The target is archaeal elongation factor 1-beta.

Target sequence: MGQVLLTFEIMPNGLEVDLDTMRKGVETKISGFCKIEQVEIKPIAFGLKALMMNIVVEDEEGMMDRVEAEIGSVEGVQSARVFALNKI

Starting nanobody, numbered sequentially along the chain: QVQLQESGGGVVGPGGSLRLACAFSGRVSDIYGRAWFRQTPGEERDFVAAIYEEYGLISYGDFVEGRFTITRDNAKNTVNLQMNFLKPEDTADYYCAAHVQVRPYTSYDYWGQGTQVTVSS

The predicted pose of the binder on its target:
């Protein structure tokens, strides 16, 4: 079984969300079954920013949906979606 | 290109209400966010409210405290700011803005000319 590099775009609920706190919440939620390679901040508009997170997971059926659900459950997260997918 | 025109500013007593409108024209399909800002002389612009339609997100500045509501009218290509319970502190020039993304690597902000809101004590 191979591995997949997922790039997630994670949107906060609004400008008031502390992105560092949100990032730590995401990391805590998923680090048990994902390897987080890189985290960056992406400006969106009018001061709104998103987290861009590069995550390595096993290439298993339903794994991407599971990661999305776990990230989406974190306090302060409005949405999480796969921005890019690369097999490695 | 996107053009923006504000309307609805004026003078009101404390506790009063005003409704601002911003009409968008031109290449409106490239707009990724629509917002209101305000500015008093000698200060930087303050964020008031924004709609990020692609993300299903509406955001307000802390000072709004539930008193303002931003809405979009797709039929008229307008965004409105309903301002209730106005305070003297809300006196400012109110500007609408559009965030346009042209390519994955470039974006532009377009601004209206502003509309004055005055809340006299």
């Amino acid at each position: 079984m191979g591995q997949v590099l997922l790039t997630f775009e994670i949107m906060p609920n609004g400008l008031e969300v502390d992105l560092d706190t949100m990032r730590k919440g995401v990391e805590t939620k998923i680090s048990g079954f994902c390897k987080i390679e890189q985290v960056e901040i992406k400006p969106i508009a009018f001061g709104l920013k998103a987290l861009m997170m590069n995550i390595v997971v096993e290439d298993e059926e339903g794994m991407m949906d599971r990661v999305e659900a776990e990230i989406g459950s974190v306090e302060g997260v409005q949405s999480a979606r796969v921005f890019a997918l690369n097999k490695i | 290109q996107v053009q923006l025109q504000e309307s609805g500013g004026g003078v009101v007593g404390p506790g009063g209400s005003l409704r601002l409108a911003c009409a968008f024209s031109g290449r409106v399909s490239d707009i990724y966010g629509r917002a209101w800002f305000r500015q008093t002389p000698g200060e930087e612009r303050d964020f008031v409210a924004a709609i990020y339609e692609e993300y299903g997100l509406i955001s307000y500045g802390d000072f709004v405290e539930g008193r303002f509501t931003i809405t979009r009218d797709n039929a008229k290509n307008t965004v409105n700011l309903q301002m209730n319970f106005l305070k003297p502190e809300d006196t400012a020039d109110y500007y609408c803005a559009a965030h346009v993304q042209v390519r994955p690597y470039t974006s532009y902000d377009y601004w209206g000319q502003g509309t004055q809101v005055t809340v006299s004590s």

All structures and effects on binding are a prediction model's best guesses, not measurements.

Step 1 is Y52→K, in the binder's CDR2. Y52 hydrogen-bonds to the backbone of target A45 and rests against target A45 and L48. The mutation is predicted to be harmful, so the starting design remains the baseline. The variant has no reliable pose, perhaps because a flexible, charged chain cannot replace a broad ring on this nonpolar patch.

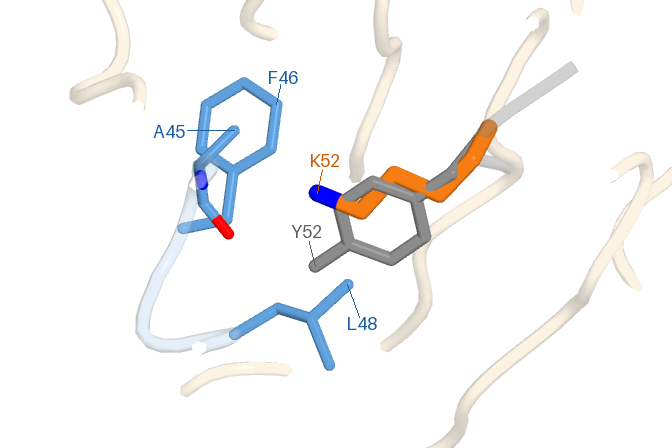
Y52→K overlaid on the earlier pose, with the old side chain gray, the new one orange and target A45, F46 and L48 blue. The close-ups each come from a single predicted structure, whose polar contacts are dashed; the discussion ignores those that don't recur across predictions.

Step 2, L57→N, changes a CDR2 leucine that lies against target N13 and L48. It is predicted to be harmful and is dropped. The binder's placement becomes uncertain. Asparagine is similar in size but polar, so it probably gives up hydrophobic contact.

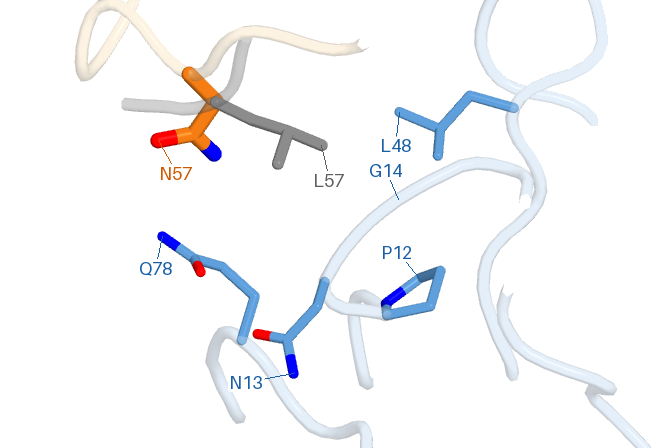
L57→N overlaid on the earlier pose, near target N13, L48 and Q78.

Step 3 makes S107→D in CDR3, where the serine has no consistent contact with the target. The change is predicted to be harmless, but brings no gain and is not kept. Aspartate finds no lasting partner either, which likely explains why its charge is tolerated.

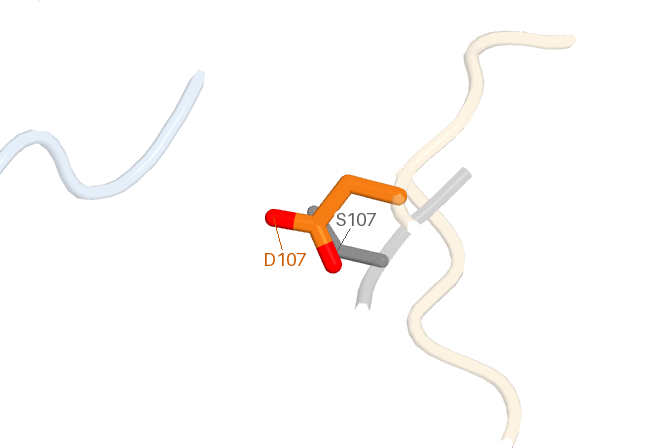
S107→D, with no target residue close enough to draw.

Step 4 combines G33→R in CDR1 with Y52→H. G33 grazes target F46, while Y52 meets target A45 and L48. The pair is predicted to be harmful and is discarded. No dependable complex emerges. Arginine may crowd F46 and histidine may cover too little surface, but this step cannot separate the two.

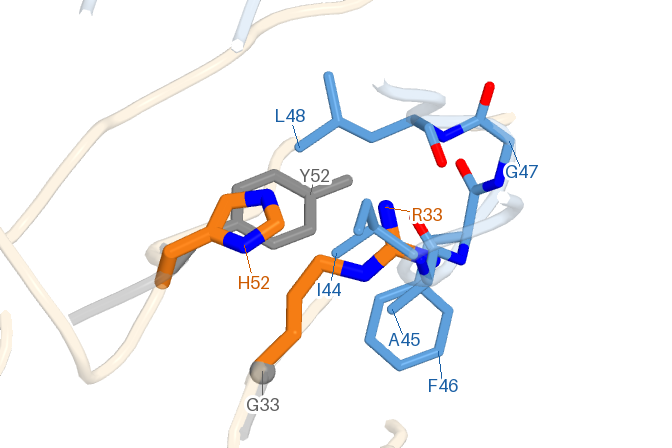
G33→R and Y52→H overlaid on the earlier pose, beside target A45, F46 and L48.

Step 5 is H99→I. This CDR3 histidine hydrogen-bonds to the backbone of target I44 and touches target A45 and F46. Isoleucine is predicted to be harmful, and the baseline stands. The pose is unresolved, plausibly because an aliphatic side chain cannot supply that hydrogen bond.

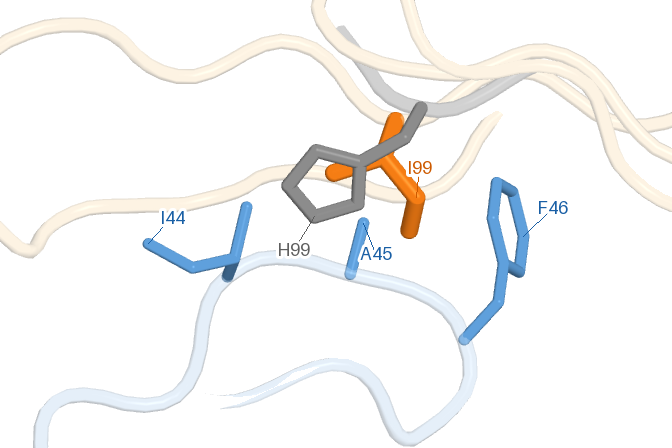
H99→I with target I44, A45 and F46.

Step 6, L57→D, returns to the leucine beside target N13 and L48. The mutation is predicted to be harmful, so leucine stays. The variant does not dock convincingly. As with asparagine, a polar group seems ill suited here, and shielding a charge from water would add to the cost.

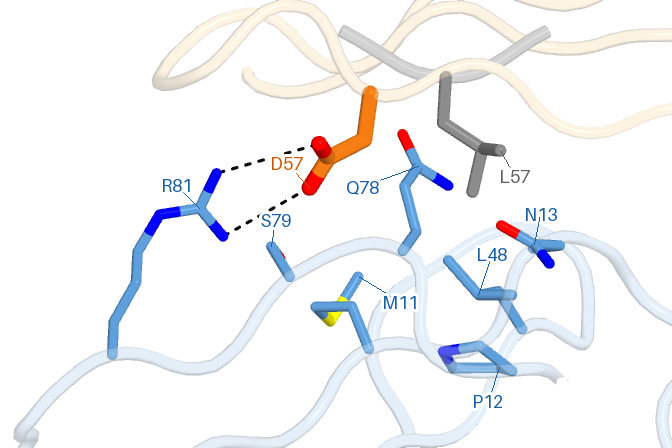
L57→D among target M11, N13, L48 and Q78.

Step 7 makes Y52→H alone, replacing the ring that contacts target A45 and L48. It is predicted to be harmful and is set aside. Again the pose is uncertain, so this mutation could account for step 4 without G33→R. The smaller, more polar ring may be unable to both cover L48 and reach the A45 backbone.

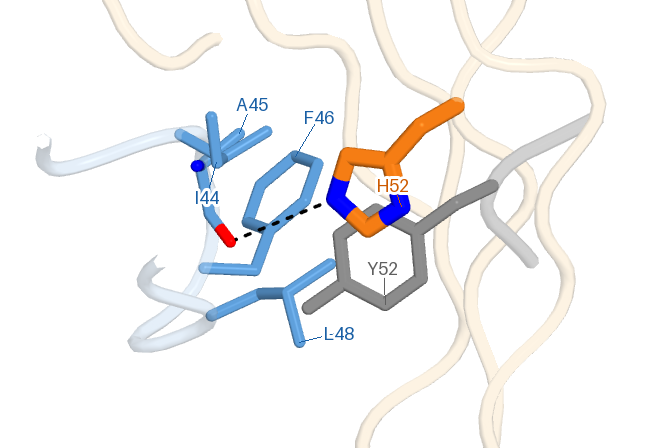
Y52→H with target I44, A45, F46 and L48.

Step 8 pairs A50→I in CDR2 with H99→W. A50 only brushes target F46, while H99 contacts target I44, A45 and F46. Together they are predicted to be harmful, and neither is kept. There is no trustworthy pose to inspect. Both add bulk around F46, so crowding by either is plausible.

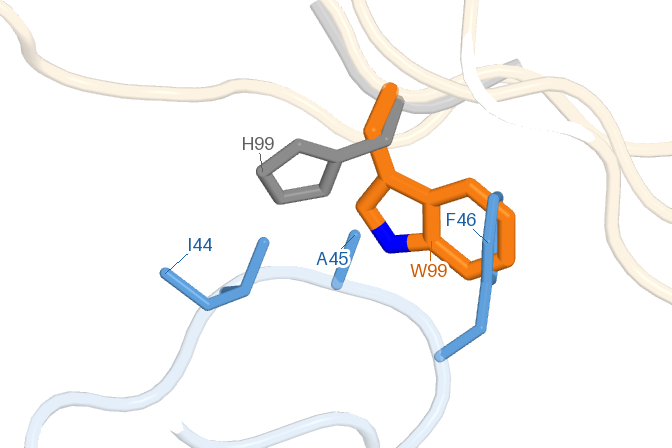
H99→W overlaid on the earlier pose, near target I44, A45 and F46.

Step 9 makes Y55→K and G56→L in CDR2. Y55 lies across target E9, M11, I44 and R81, and G56 just reaches target Q78. The combination is predicted to be harmful and is dropped. The binder has no clear position. Losing tyrosine's broad contact is a likely cause, though leucine may contribute.

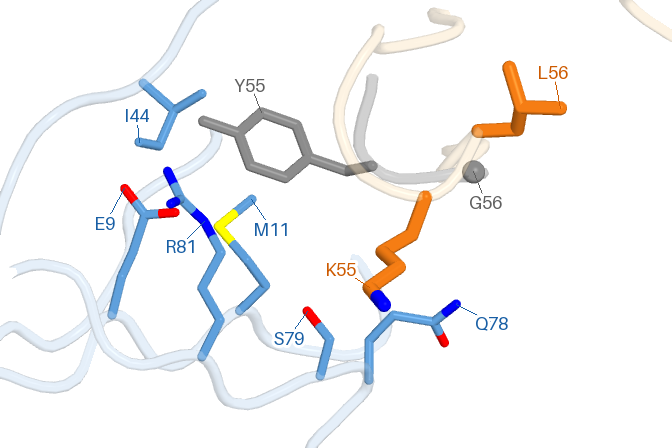
Y55→K and G56→L with target E9, M11, I44, Q78 and R81.

Step 10, S59→G, removes a CDR2 side chain that lightly touches target G14 and L15. This is predicted to be harmful, so serine stays. The pose becomes unreliable, which such faint contacts do not readily explain. Glycine may loosen the local backbone.

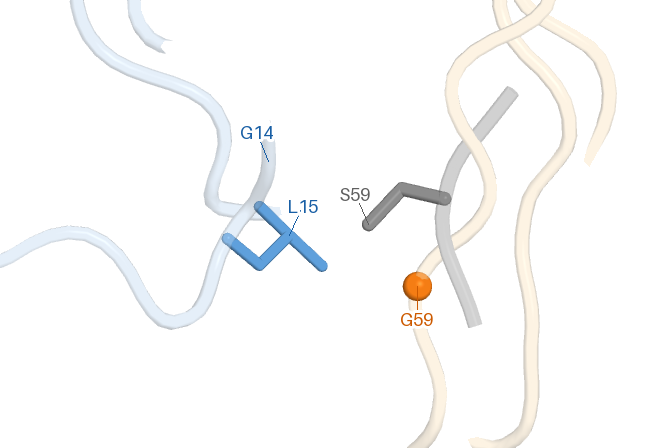
S59→G beside target G14 and L15.

Step 11 is A35→V, at a CDR1 alanine that sits against target F46. Valine is predicted to be harmful and is not retained. The complex is poorly defined, possibly because the space around F46 has no room for extra methyl groups.

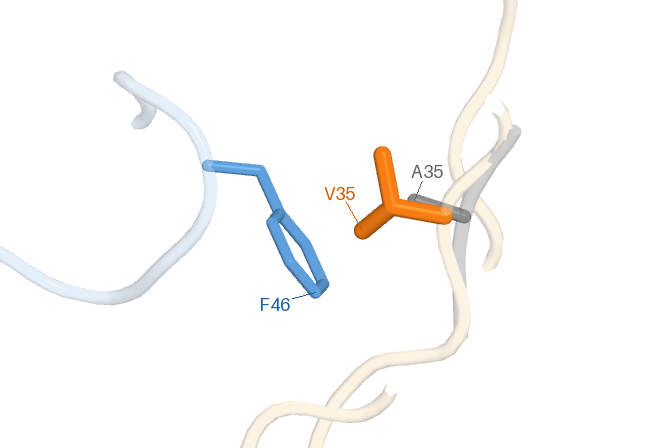
A35→V overlaid on the earlier pose, next to target F46.

Step 12 joins E54→G and S59→R in CDR2. E54 skims target R81, and S59 skims target G14 and L15. The pair is predicted to be harmful, leaving the baseline unchanged. No settled pose results. A looser loop, a lost attraction to R81 or an oversized residue at 59 could each be responsible.

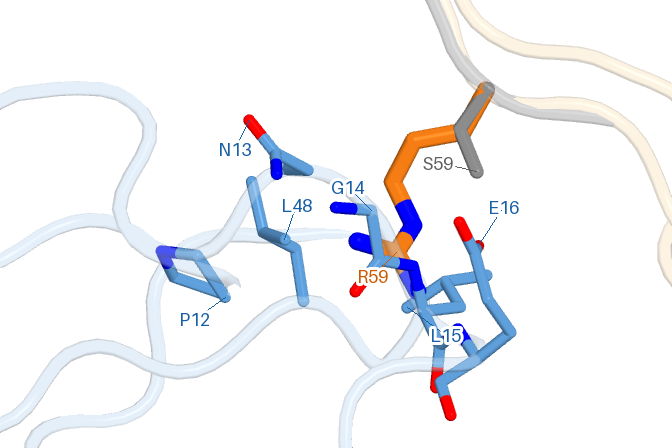
S59→R overlaid on the earlier pose, near target G14, L15 and E16.

Step 13, G33→A, adds a methyl group where glycine grazes target F46. It is predicted to be helpful, and the variant becomes the baseline. A33 now packs against F46, suggesting that it fills a small gap beside the ring.

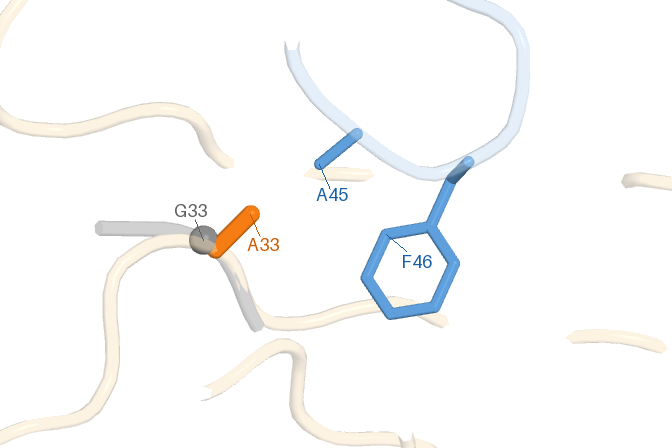
G33→A with target A45 and F46.

Step 14 is L57→I. In the current baseline, L57 touches target N13, L48 and Q78. The mutation is predicted to be helpful and is carried forward. I57 lies against target M11 and Q78, while binder Y52 loses a contact with target I44. Unlike asparagine and aspartate, isoleucine keeps the site hydrophobic, and its branching may fit better beside M11.

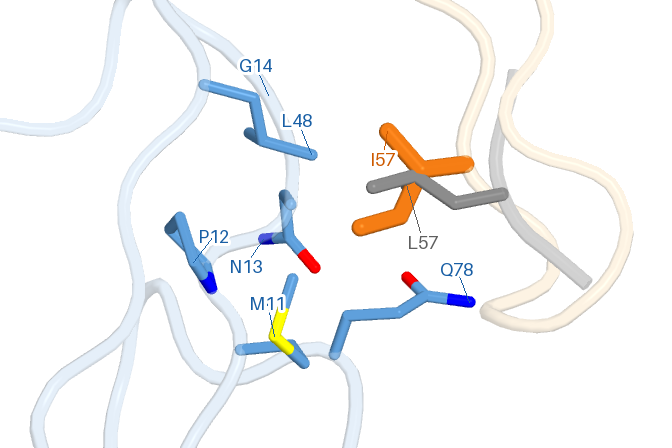
L57→I among target M11, N13, L48 and Q78.

Step 15 makes G56→V, at a glycine whose backbone now hydrogen-bonds to target Q78. Valine is predicted to be harmless, with no advantage, so the baseline keeps glycine. The hydrogen bond persists, presumably because it needs no particular side chain.

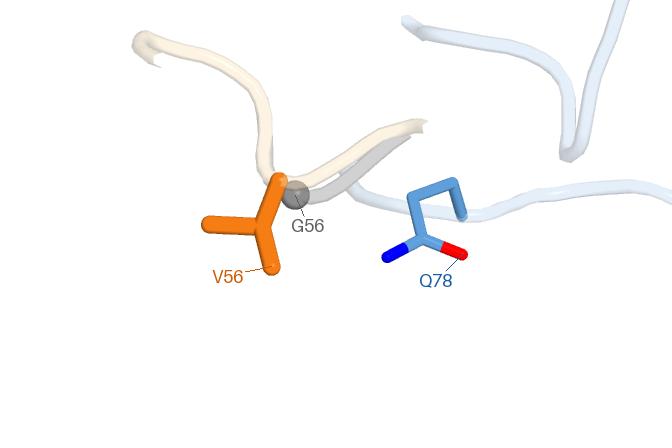
G56→V beside target Q78.

Step 16, R34→W, changes a CDR1 arginine in marginal contact with target F46. Tryptophan is predicted to be helpful and joins the baseline. It too scarcely reaches F46, although binder S59 gains a hydrogen bond to target E16. Its own contacts do not explain the gain, which may come from better support of the binding loops.

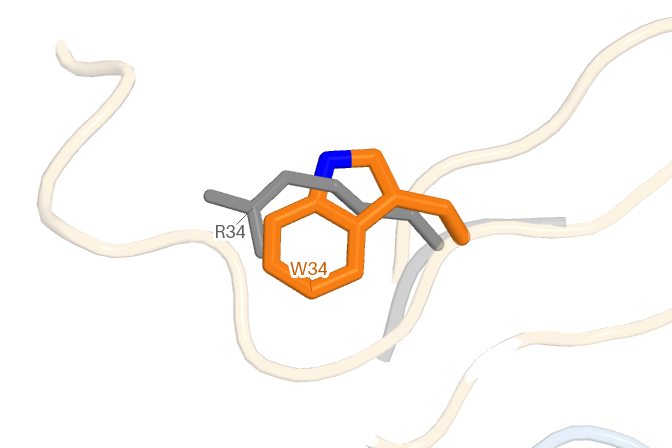
R34→W, with no target residue near enough to show.

Step 17 combines Y52→W and G56→N. Y52 rests on target L15, A45 and L48 and hydrogen-bonds to the A45 backbone, while the G56 backbone bonds to target Q78. The pair is predicted to be helpful, and both are kept. These hydrogen bonds survive, and W52 packs against L15 and L48. Binder S59 gains contact with target L15 and loses its bond to target E16. The larger ring may cover the leucines better while still donating a hydrogen bond, but neither mutation can be credited alone.

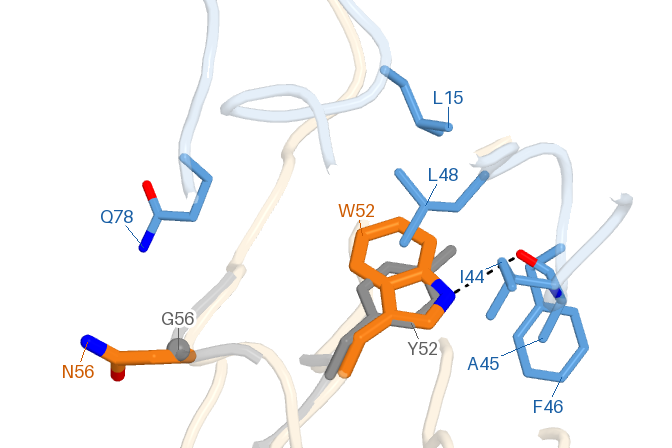
Y52→W and G56→N with target L15, A45, L48 and Q78.

The best design carries G33→A, R34→W, Y52→W, G56→N and L57→I. It is predicted to be far better than the start, with a confidently modelled interface.

Its sequence: QVQLQESGGGVVGPGGSLRLACAFSGRVSDIYAWAWFRQTPGEERDFVAAIWEEYNIISYGDFVEGRFTITRDNAKNTVNLQMNFLKPEDTADYYCAAHVQVRPYTSYDYWGQGTQVTVSS

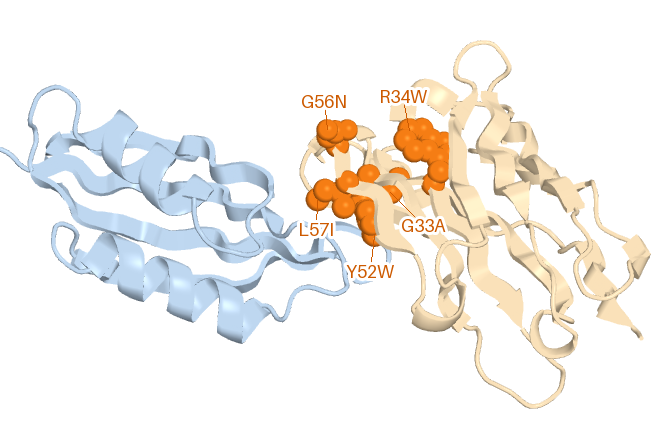
The whole final complex, with the target pale blue, the binder pale orange and side chains that differ from the start as orange spheres.

The predictions favor a close-fitting pocket for target F46, formed by binder A33, A35, F37, A97 and H99. Alanine does better than glycine at 33 and better than valine at 35, so small differences in size appear to matter. Histidine suits 99, probably because it both packs and hydrogen-bonds to the backbone of target I44.

Around that pocket, they favor nonpolar cover with well-placed hydrogen bonds. Binder position 52 prefers a large aromatic donor, tyrosine or tryptophan, that spans target L15 and L48 and reaches the A45 backbone. Position 57 prefers a hydrophobic side chain, with isoleucine meeting target M11, L48 and Q78 in the final complex. Binder Y55 covers target E9 and M11. Binder F47 and S59 touch target L15, and the serine also bonds to its backbone. Position 56 holds target Q78 through its own backbone and accepts some variety, while tryptophan at 34 seems to help indirectly.

The predictions argue against lysine or histidine at 52, asparagine or aspartate at 57, valine at 35, isoleucine at 99 and glycine at 59. Bulky residues at 33, 50, 59 or 99 and the loss of Y55 also warrant caution, though each appears only alongside another mutation.